# Nanobody Recognition of an Archaeal PIN Family Protein

The target is a putative toxin-antitoxin system toxin component of the PIN family, from an archaeon.

Target sequence: MKVVLDTNVLISAFLWSGKPAEVMRQVEVGRVKMYLSQDILEEIEVVLEKDKLKTPIAASGQSVRLVMNKIYSMAHVVSPTAKTSRVKEDPDDDKFLDCAVECKADYIVSGDRHLLKLEEYQRIKIITASQFLKLIKG

Starting nanobody (VHH), numbered sequentially: EVQLVESGGGLVQAGGSLRLSCAASGSTVSTSPVGWYRQAPGKQRVVVASILNIFLIYYSNSVKGRFTISRDNAKNTVYLQMNSLKPEDTAVYYCWLFTPGGEDYWGQGTQVTVSS

Co-folded model of the target and the binder:
């Protein structure tokens, strides 16, 4: 099973207990293959550098670089060859579609309402972390 | 509103033990990053121990093997068991909680004084 996580789901998985962290556990044990692109990795790093995240990153005894290295070690990194112009309201969300198309992902796991509103793109289903976990438990 | 109330500080001789408690209200300790920081006189507030998520419990090098962080989800309480205390552990200890909204919450602090 191949998935692409949006940036907020992935960052939430490392910083909070909850549904995103449960999804990341399935990646860690090898039940789920997580795919990222360089564009997504760059967005993750930008978000991790925000001042409001300094306290929880420091509380982990880690740095942004160490968190990024951990993410990279858990992910399959692809280089999309096509650019999508599908999410008009937030074109930055197109990178998740581009990554998912390139790796032929089964799901995009997101909390972003613009992505979720699509419901499906080229047979790739766009669902929440809660919906994804219910799916793999059943 | 989130409130954190520390207790359990005091004066203790070197080699002794204390257990700090932090009762939380307005948020849950089971889903939030929680931890203990300390601030010695004239120093910056620094992390001592934390629980970020189900994968990650952190201890600073100065307290590894001596301190243990834990939580009791039913009591919505975070603990710091401090053993083999040293004079350099003397500080105000603060409970910390971080919310999904990106906000830090701190207790008012509890003084720990370790005498030789």
């Amino acid at each position: 099973m191949k998935v692409v996580l949006d940036t907020n789901v992935l960052i939430s998985a490392f910083l909070w207990s909850g549904k995103p962290a449960e999804v990341m556990r399935q990646v860690e044990v090898g039940r789920v293959k997580m795919y990222l692109s360089q564009d997504i990795l760059e967005e993750i790093e930008v978000v991790l550098e925000k001042d409001k995240l300094k306290t929880p990153i420091a509380a982990s005894g880690q740095s942004v670089r160490l968190v990024m290295n951990k993410i990279y070690s858990m992910a399959h990194v692809v280089s999309p060859t096509a650019k999508t112009s599908r999410v008009k309201e937030d074109p930055d969300d197109d990178k998740f579609l581009d990554c998912a198309v390139e790796c032929k992902a089964d799901y995009i796991v997101s909390g972003d309402r613009h992505l979720l509103k699509l419901e499906e793109y080229q047979r790739i289903k766009i669902i929440t972390a809660s919906q994804f976990l219910k799916l793999i438990k059943g | 509103e989130v409130q954190l109330v520390e207790s359990g500080g005091g004066l203790v001789q070197a080699g002794g033990s204390l257990r700090l408690s932090c009762a939380a209200s307005g948020s849950t300790v089971s889903t939030s990053p929680v931890g203990w920081y300390r601030q010695a006189p004239g120093k910056q507030r620094v992390v001592v121990a934390s629980i970020l998520n189900i994968f990650l419990i952190y201890y600073s090098n100065s307290v590894k093997g001596r301190f243990t962080i834990s939580r009791d989800n039913a009591k919505n309480t975070v603990y710091l068991q401090m053993n083999s205390l040293k004079p350099e552990d003397t500080a105000v200890y603060y409970c910390w909680l971080f919310t999904p909204g990106g906000e830090d919450y701190w207790g008012q602090g509890t003084q720990v004084t370790v005498s030789s």

All structures and binding outcomes here are computed predictions, and none comes from an experiment.

## CDR1 and CDR3 at the target's Trp16 loop

The first mutant, p.Ser30Thr, leaves predicted binding essentially unchanged. Serine and threonine alike only graze the target's Ser17 from this CDR1 position, so the added methyl group seems to have little to act on. The starting nanobody remains the baseline, the best design so far and the parent of the next mutant.

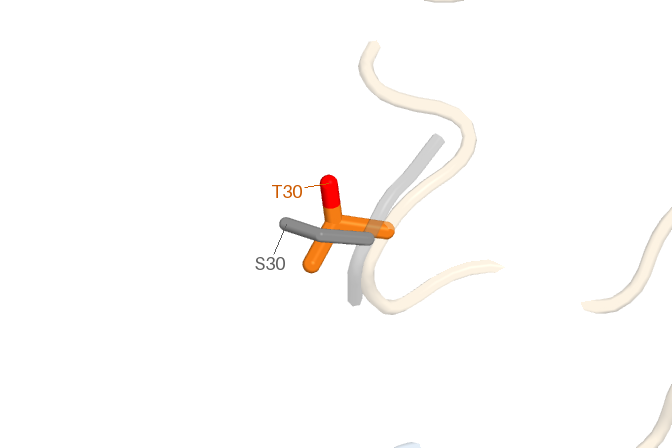
The p.Ser30Thr site, with the old side chain gray and the new one orange; target residues, blue in close-ups, are too distant to appear here. Throughout, dashed lines are the polar contacts of just the one model drawn; the text follows the consensus of the predictions, so the two can differ.

In CDR3, p.Thr99Val is expected to reduce affinity. Thr99 hydrogen-bonds through its backbone to the target's Trp16, whereas the mutant cannot be placed reliably on the target. Valine has the same backbone and nearly the same shape, so that contact does not explain the loss.

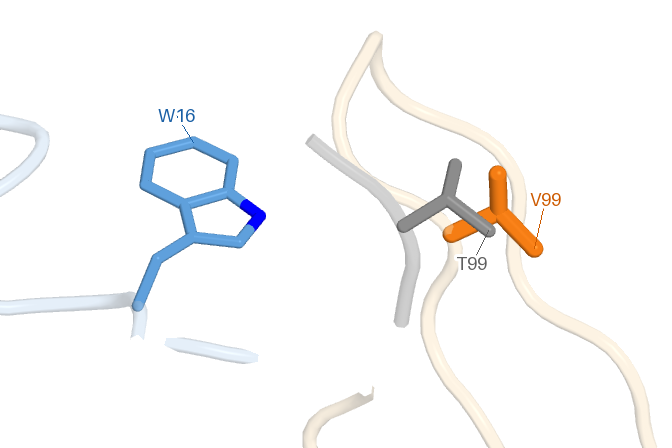
The p.Thr99Val swap beside target Trp16.

## CDR2 and the target's Ala59 to Gln62 segment

The calculation disfavors p.Ser50Thr. The binder's Ser50 rests against target Ala59 and hydrogen-bonds to its backbone. Threonine keeps the hydroxyl, but its methyl group may crowd this close approach, an inference that the mutant's uncertain structure cannot confirm.

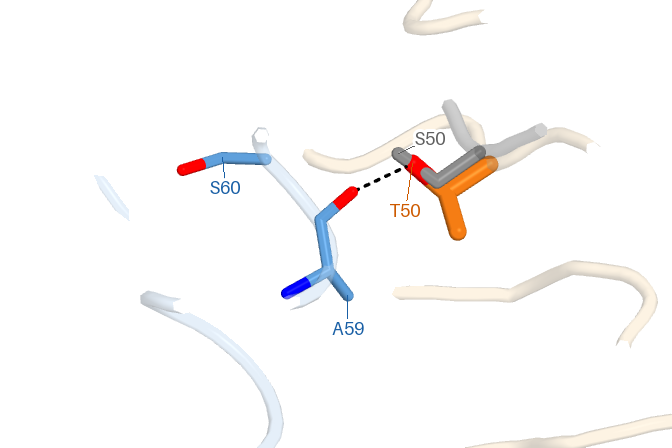
The p.Ser50Thr swap with target Ala59 and Ser60.

The p.Tyr58Lys mutant is expected to be a weaker binder. Tyr58 of CDR2 lies against target Ser60 and Gly61, small residues that can let a flat ring approach the main chain. A flexible, charged lysine probably covers them poorly, and no dependable complex emerges.

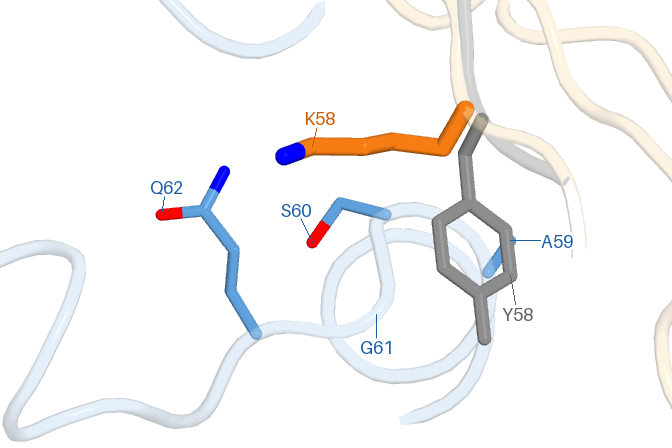
The p.Tyr58Lys swap with target Ala59, Ser60, Gly61 and Gln62.

The combination p.Pro33Asp + p.Leu56Asn + p.Phe98Tyr is predicted to be damaging. In the baseline, Pro33 meets target Leu15 and Trp16, Leu56 brushes target Gln62, and Phe98 sits among target Trp16, Lys52, Leu53 and Pro56. Added polarity may suit the largely nonpolar contacts badly, but the new arrangement is uncertain and no single swap can be blamed.

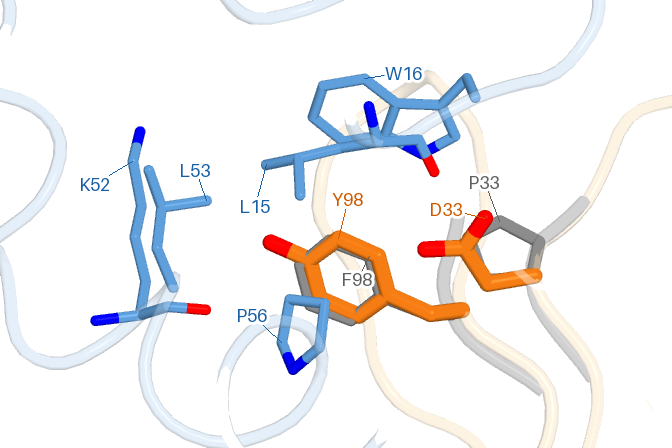
The p.Phe98Tyr and p.Pro33Asp swaps laid onto the baseline's pose, with target Leu15, Trp16, Lys52, Leu53 and Pro56.

With p.Tyr58Leu, predicted binding is reduced, and no trustworthy placement shows what replaces the tyrosine's contact with target Ser60 and Gly61. Since both leucine and lysine fall short, the site may need something particular to tyrosine, such as its flat ring or its hydroxyl.

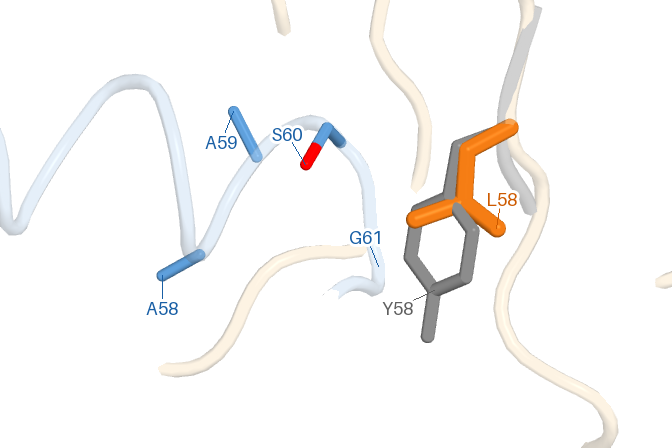
The p.Tyr58Leu swap with target Ala58, Ala59, Ser60 and Gly61.

## Trp16 and the surrounding target helices

The CDR3 swap p.Pro100Met is expected to enhance affinity. Both residues lean on target Trp16, but methionine's pliable, sulfur-containing chain may fit the indole better, and removing proline also frees the backbone. Elsewhere, the framework lets go of target Thr55, losing a hydrogen bond from Tyr37 and packing from Trp106. This mutant becomes the baseline.

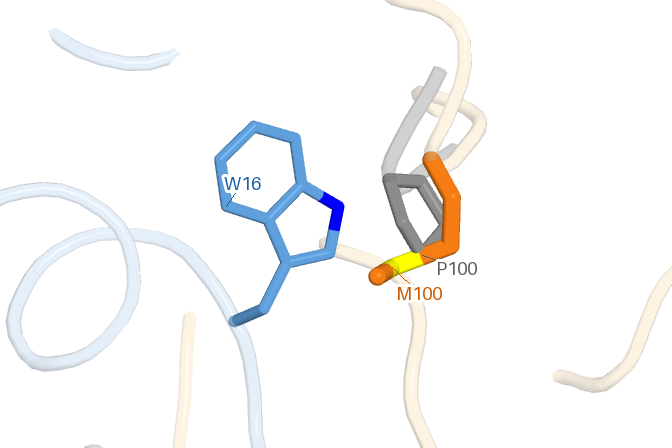
The p.Pro100Met swap beside target Trp16.

Predicted binding is reduced by p.Phe55Leu + p.Asp104Tyr. Beforehand, the binder's Phe55 lies against target Arg25, while its Asp104 touches and hydrogen-bonds to target Thr55. Aromatic rings pair well with arginine, and tyrosine is a bulky substitute for a carboxylate, so either swap could be responsible. The mutant's own contacts are unresolved.

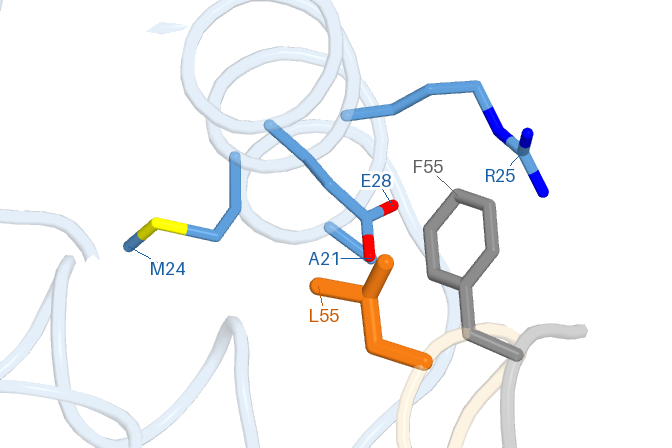
The p.Phe55Leu swap with target Ala21, Met24, Arg25 and Glu28.

The pair p.Thr31Phe + p.Asp104Ser is disfavored by the calculation. In CDR1, Thr31 shares a main-chain hydrogen bond with target Ser17, whereas Phe31 merely skims that residue and Trp16. In CDR3, Ser104 hardly reaches target Thr55 and loses the aspartate's hydrogen bond. The binder's Tyr37 and Trp106 regain their contacts with Thr55, apparently without making up the difference.

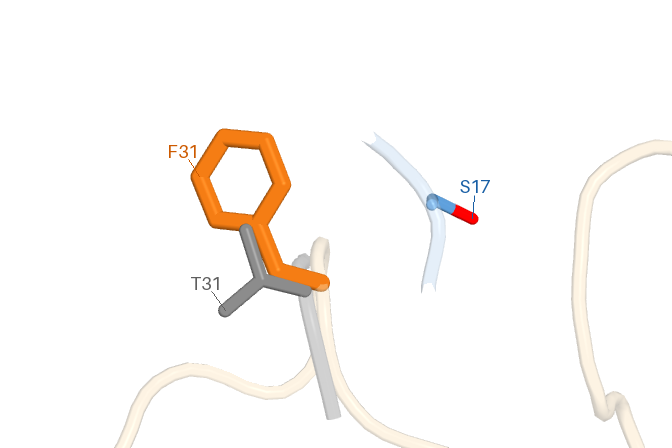
The p.Thr31Phe swap beside target Ser17.

The mutant p.Leu56Val + p.Phe98Leu + p.Gly102Thr is expected to be a much weaker binder. Leu56 makes only glancing contact with target Phe14, Ser60 and Gln62, as Gly102 does with target Lys52. Shrinking the well-packed Phe98 could leave a gap, and replacing glycine could strain CDR3, but there is no reliable structure to distinguish these ideas.

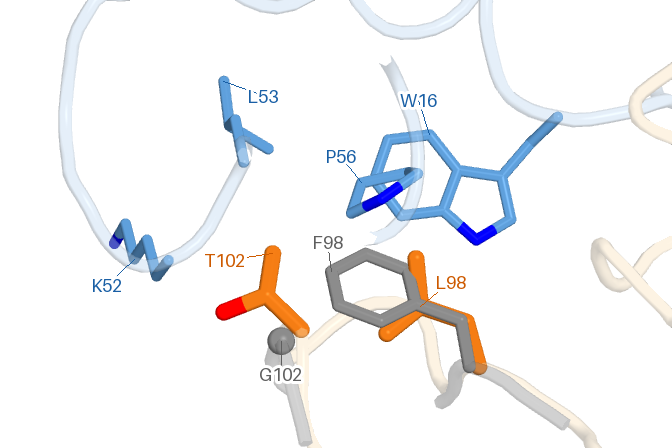
The p.Phe98Leu and p.Gly102Thr swaps with target Trp16, Lys52, Leu53 and Pro56.

## CDR2 near the target's Phe14 and Arg25

Together, p.Phe55Ile + p.Tyr58Phe + p.Gly102Ile are predicted to be severely damaging. They remove the ring beside target Arg25, take the hydroxyl from the ring on target Ser60 and Gly61, and add bulk near target Lys52. The complex becomes ill defined, and the share of each swap is unknown.

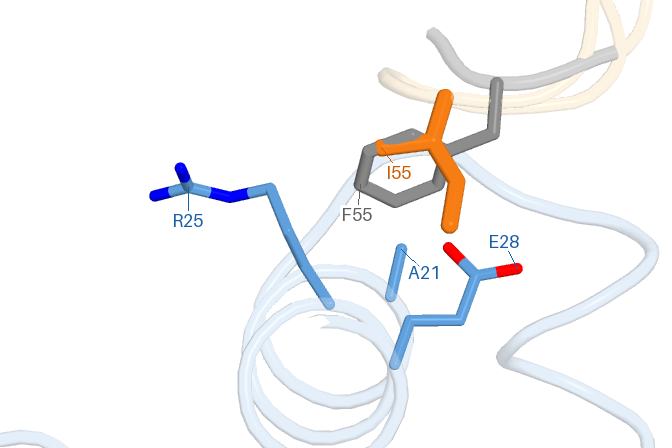
The p.Phe55Ile swap with target Ala21, Arg25 and Glu28.

For p.Asn53Asp + p.Ile54Ser, predicted binding is sharply reduced. The binder's Asn53 hydrogen-bonds to the backbone of target Ala13 and Phe14, while Ile54 has no consistent partner in this baseline. Aspartate's charged side chain cannot donate a hydrogen bond to a backbone carbonyl, which may be why no convincing complex forms, although the loss of isoleucine could also matter.

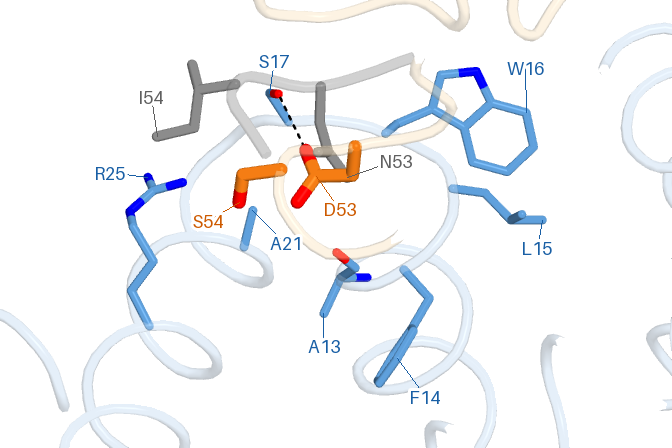
The p.Asn53Asp and p.Ile54Ser swaps with target Ala13 through Ser17, Ala21 and Arg25.

The calculation strongly disfavors p.Phe55Glu + p.Tyr58Phe + p.Phe98Val. Glutamate could in principle pair with target Arg25, but the mutant finds no settled position that would show this. It gives up the rings at binder positions 55 and 98 along with the hydroxyl at 58, so lost aromatic packing is a plausible cause.

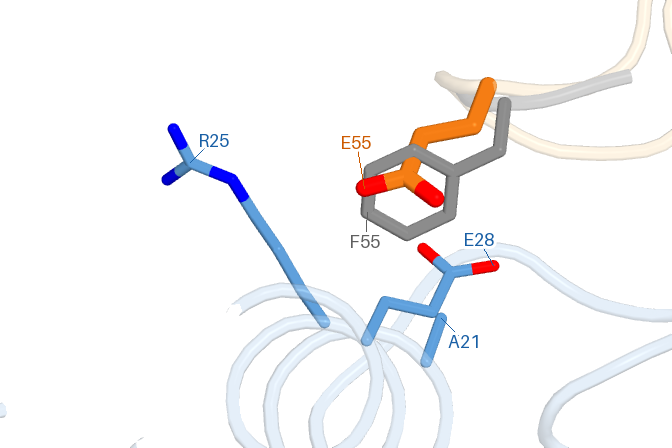
The p.Phe55Glu swap laid onto the baseline's pose, with target Ala21, Arg25 and Glu28.

The pair p.Asn53Ser + p.Phe98Trp is predicted to be advantageous. Ser53 keeps the hydrogen bond to the backbone of target Phe14, drops the one to Ala13 and adds packing against Leu15. Trp98 lies on target Thr55 and Pro56, where phenylalanine met Trp16, Lys52, Leu53 and Pro56. Retaining a hydrogen-bond donor and an aromatic ring while changing their sizes may improve the fit, though neither swap is tested alone. Both join Met100 in the baseline.

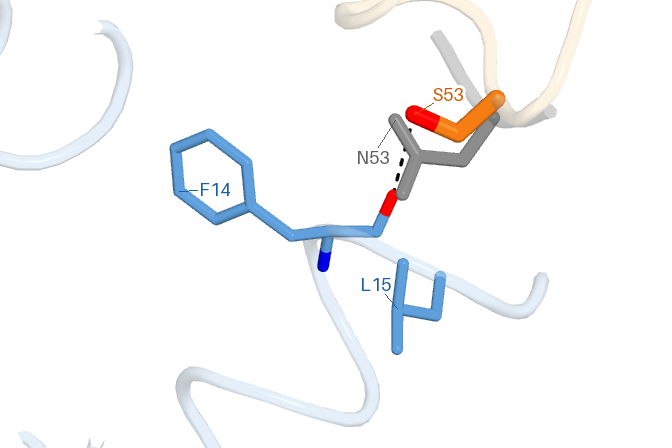
The p.Asn53Ser swap with target Phe14 and Leu15, the old binder laid onto the new pose.

## CDR3 along the target's Pro56 helix

The swap p.Thr99Asn is expected to reduce affinity greatly. Thr99 no longer has a persistent contact with the target, and the mutant's placement is unreliable. Contacts therefore offer no explanation, although an effect on the shape of CDR3 is possible.

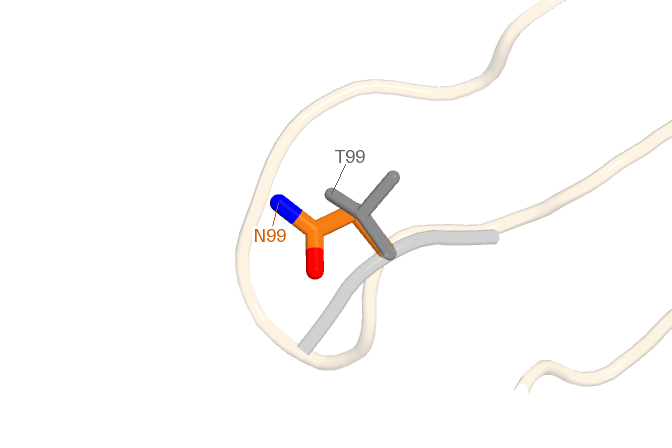
The p.Thr99Asn swap laid onto the baseline's pose, with no target residue near enough to draw.

With p.Thr99Asn + p.Glu103Asp + p.Asp104Gln, predicted binding is improved. Binder positions 99 and 103 lack a steady target contact before and after, but Gln104 reaches target Pro56, whereas Asp104 in this baseline has no regular partner. Farther away, the binder's Leu52 gains packing against target Gln62, and framework Arg71 hydrogen-bonds to target Ser17. Since Asn99 alone is strongly disfavored, its effect appears to depend on its neighbors, perhaps through loop conformation. All three swaps are carried forward.

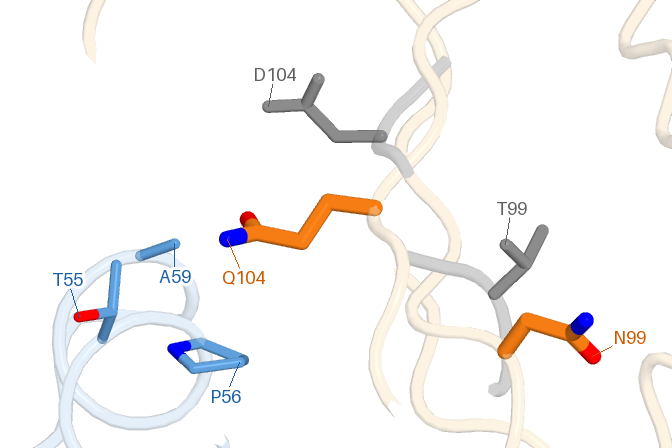
The p.Asp104Gln and p.Thr99Asn swaps with target Thr55, Pro56 and Ala59.

The mutant p.Trp98Phe + p.Gly102Pro + p.Gln104Met is expected to be a far weaker binder. Trp98 by now nestles among target Leu15, Leu53, Pro56 and Ile57, while the smaller Phe98 meets Thr55, Pro56 and Ala59. Pro102 loses glycine's faint contact with target Pro56, and position 104 shifts from Pro56 to Ala59. The binder's Leu52 picks up target Leu15, but Arg71 loses its hydrogen bond to target Ser17. Withdrawal of the ring from the hydrophobic cluster may contribute, as may a stiffer loop. The baseline stands.

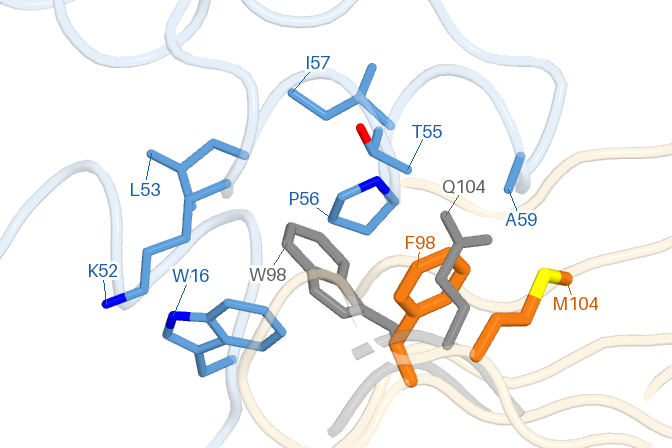
The p.Trp98Phe and p.Gln104Met swaps with target Trp16, Lys52, Leu53, Thr55, Pro56, Ile57 and Ala59.

## The whole interface

The best design carries p.Asn53Ser + p.Phe98Trp + p.Thr99Asn + p.Pro100Met + p.Glu103Asp + p.Asp104Gln. Its predicted binding is greatly improved over the start, with moderate confidence in the modelled interface.

Final sequence: EVQLVESGGGLVQAGGSLRLSCAASGSTVSTSPVGWYRQAPGKQRVVVASILSIFLIYYSNSVKGRFTISRDNAKNTVYLQMNSLKPEDTAVYYCWLWNMGGDQYWGQGTQVTVSS

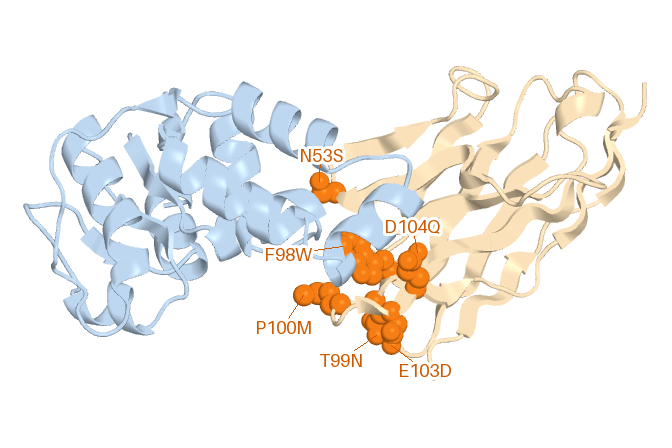
The final complex, with the target pale blue, the binder pale orange and the side chains that differ from the start as orange spheres.

The predictions favor a binder that covers this target with large aromatic and hydrophobic side chains. In CDR3, that means tryptophan at 98 against target Leu15, Leu53, Pro56 and Ile57, and methionine at 100 on target Trp16, the only gain traced to a single swap. In CDR2, it means keeping Tyr58 against target Gly61, Leu56 against target Phe14, Gln62, Val67 and Lys70, and Phe55 among target Phe14, Ala21, Met24, Arg25, Glu28 and Met74.

Where the target offers its backbone, the calculation prefers small hydrogen-bonding side chains: in the final model, Ser50 bonds to target Ser60 and Ser53 to target Phe14. Framework Tyr37 and Arg71 add hydrogen bonds to target Ala59 and Ser17, respectively. Gln104, on target Pro56, is favored as part of a set with Asn99 and Asp103.

The predictions argue against threonine at binder position 50, lysine or leucine at 58, and valine or asparagine as a lone swap at 99. They also disfavor every mutant that removes the ring at 55 or 98, puts aspartate at 33 or 53, or replaces Gly102, although these cautions rest on combined swaps.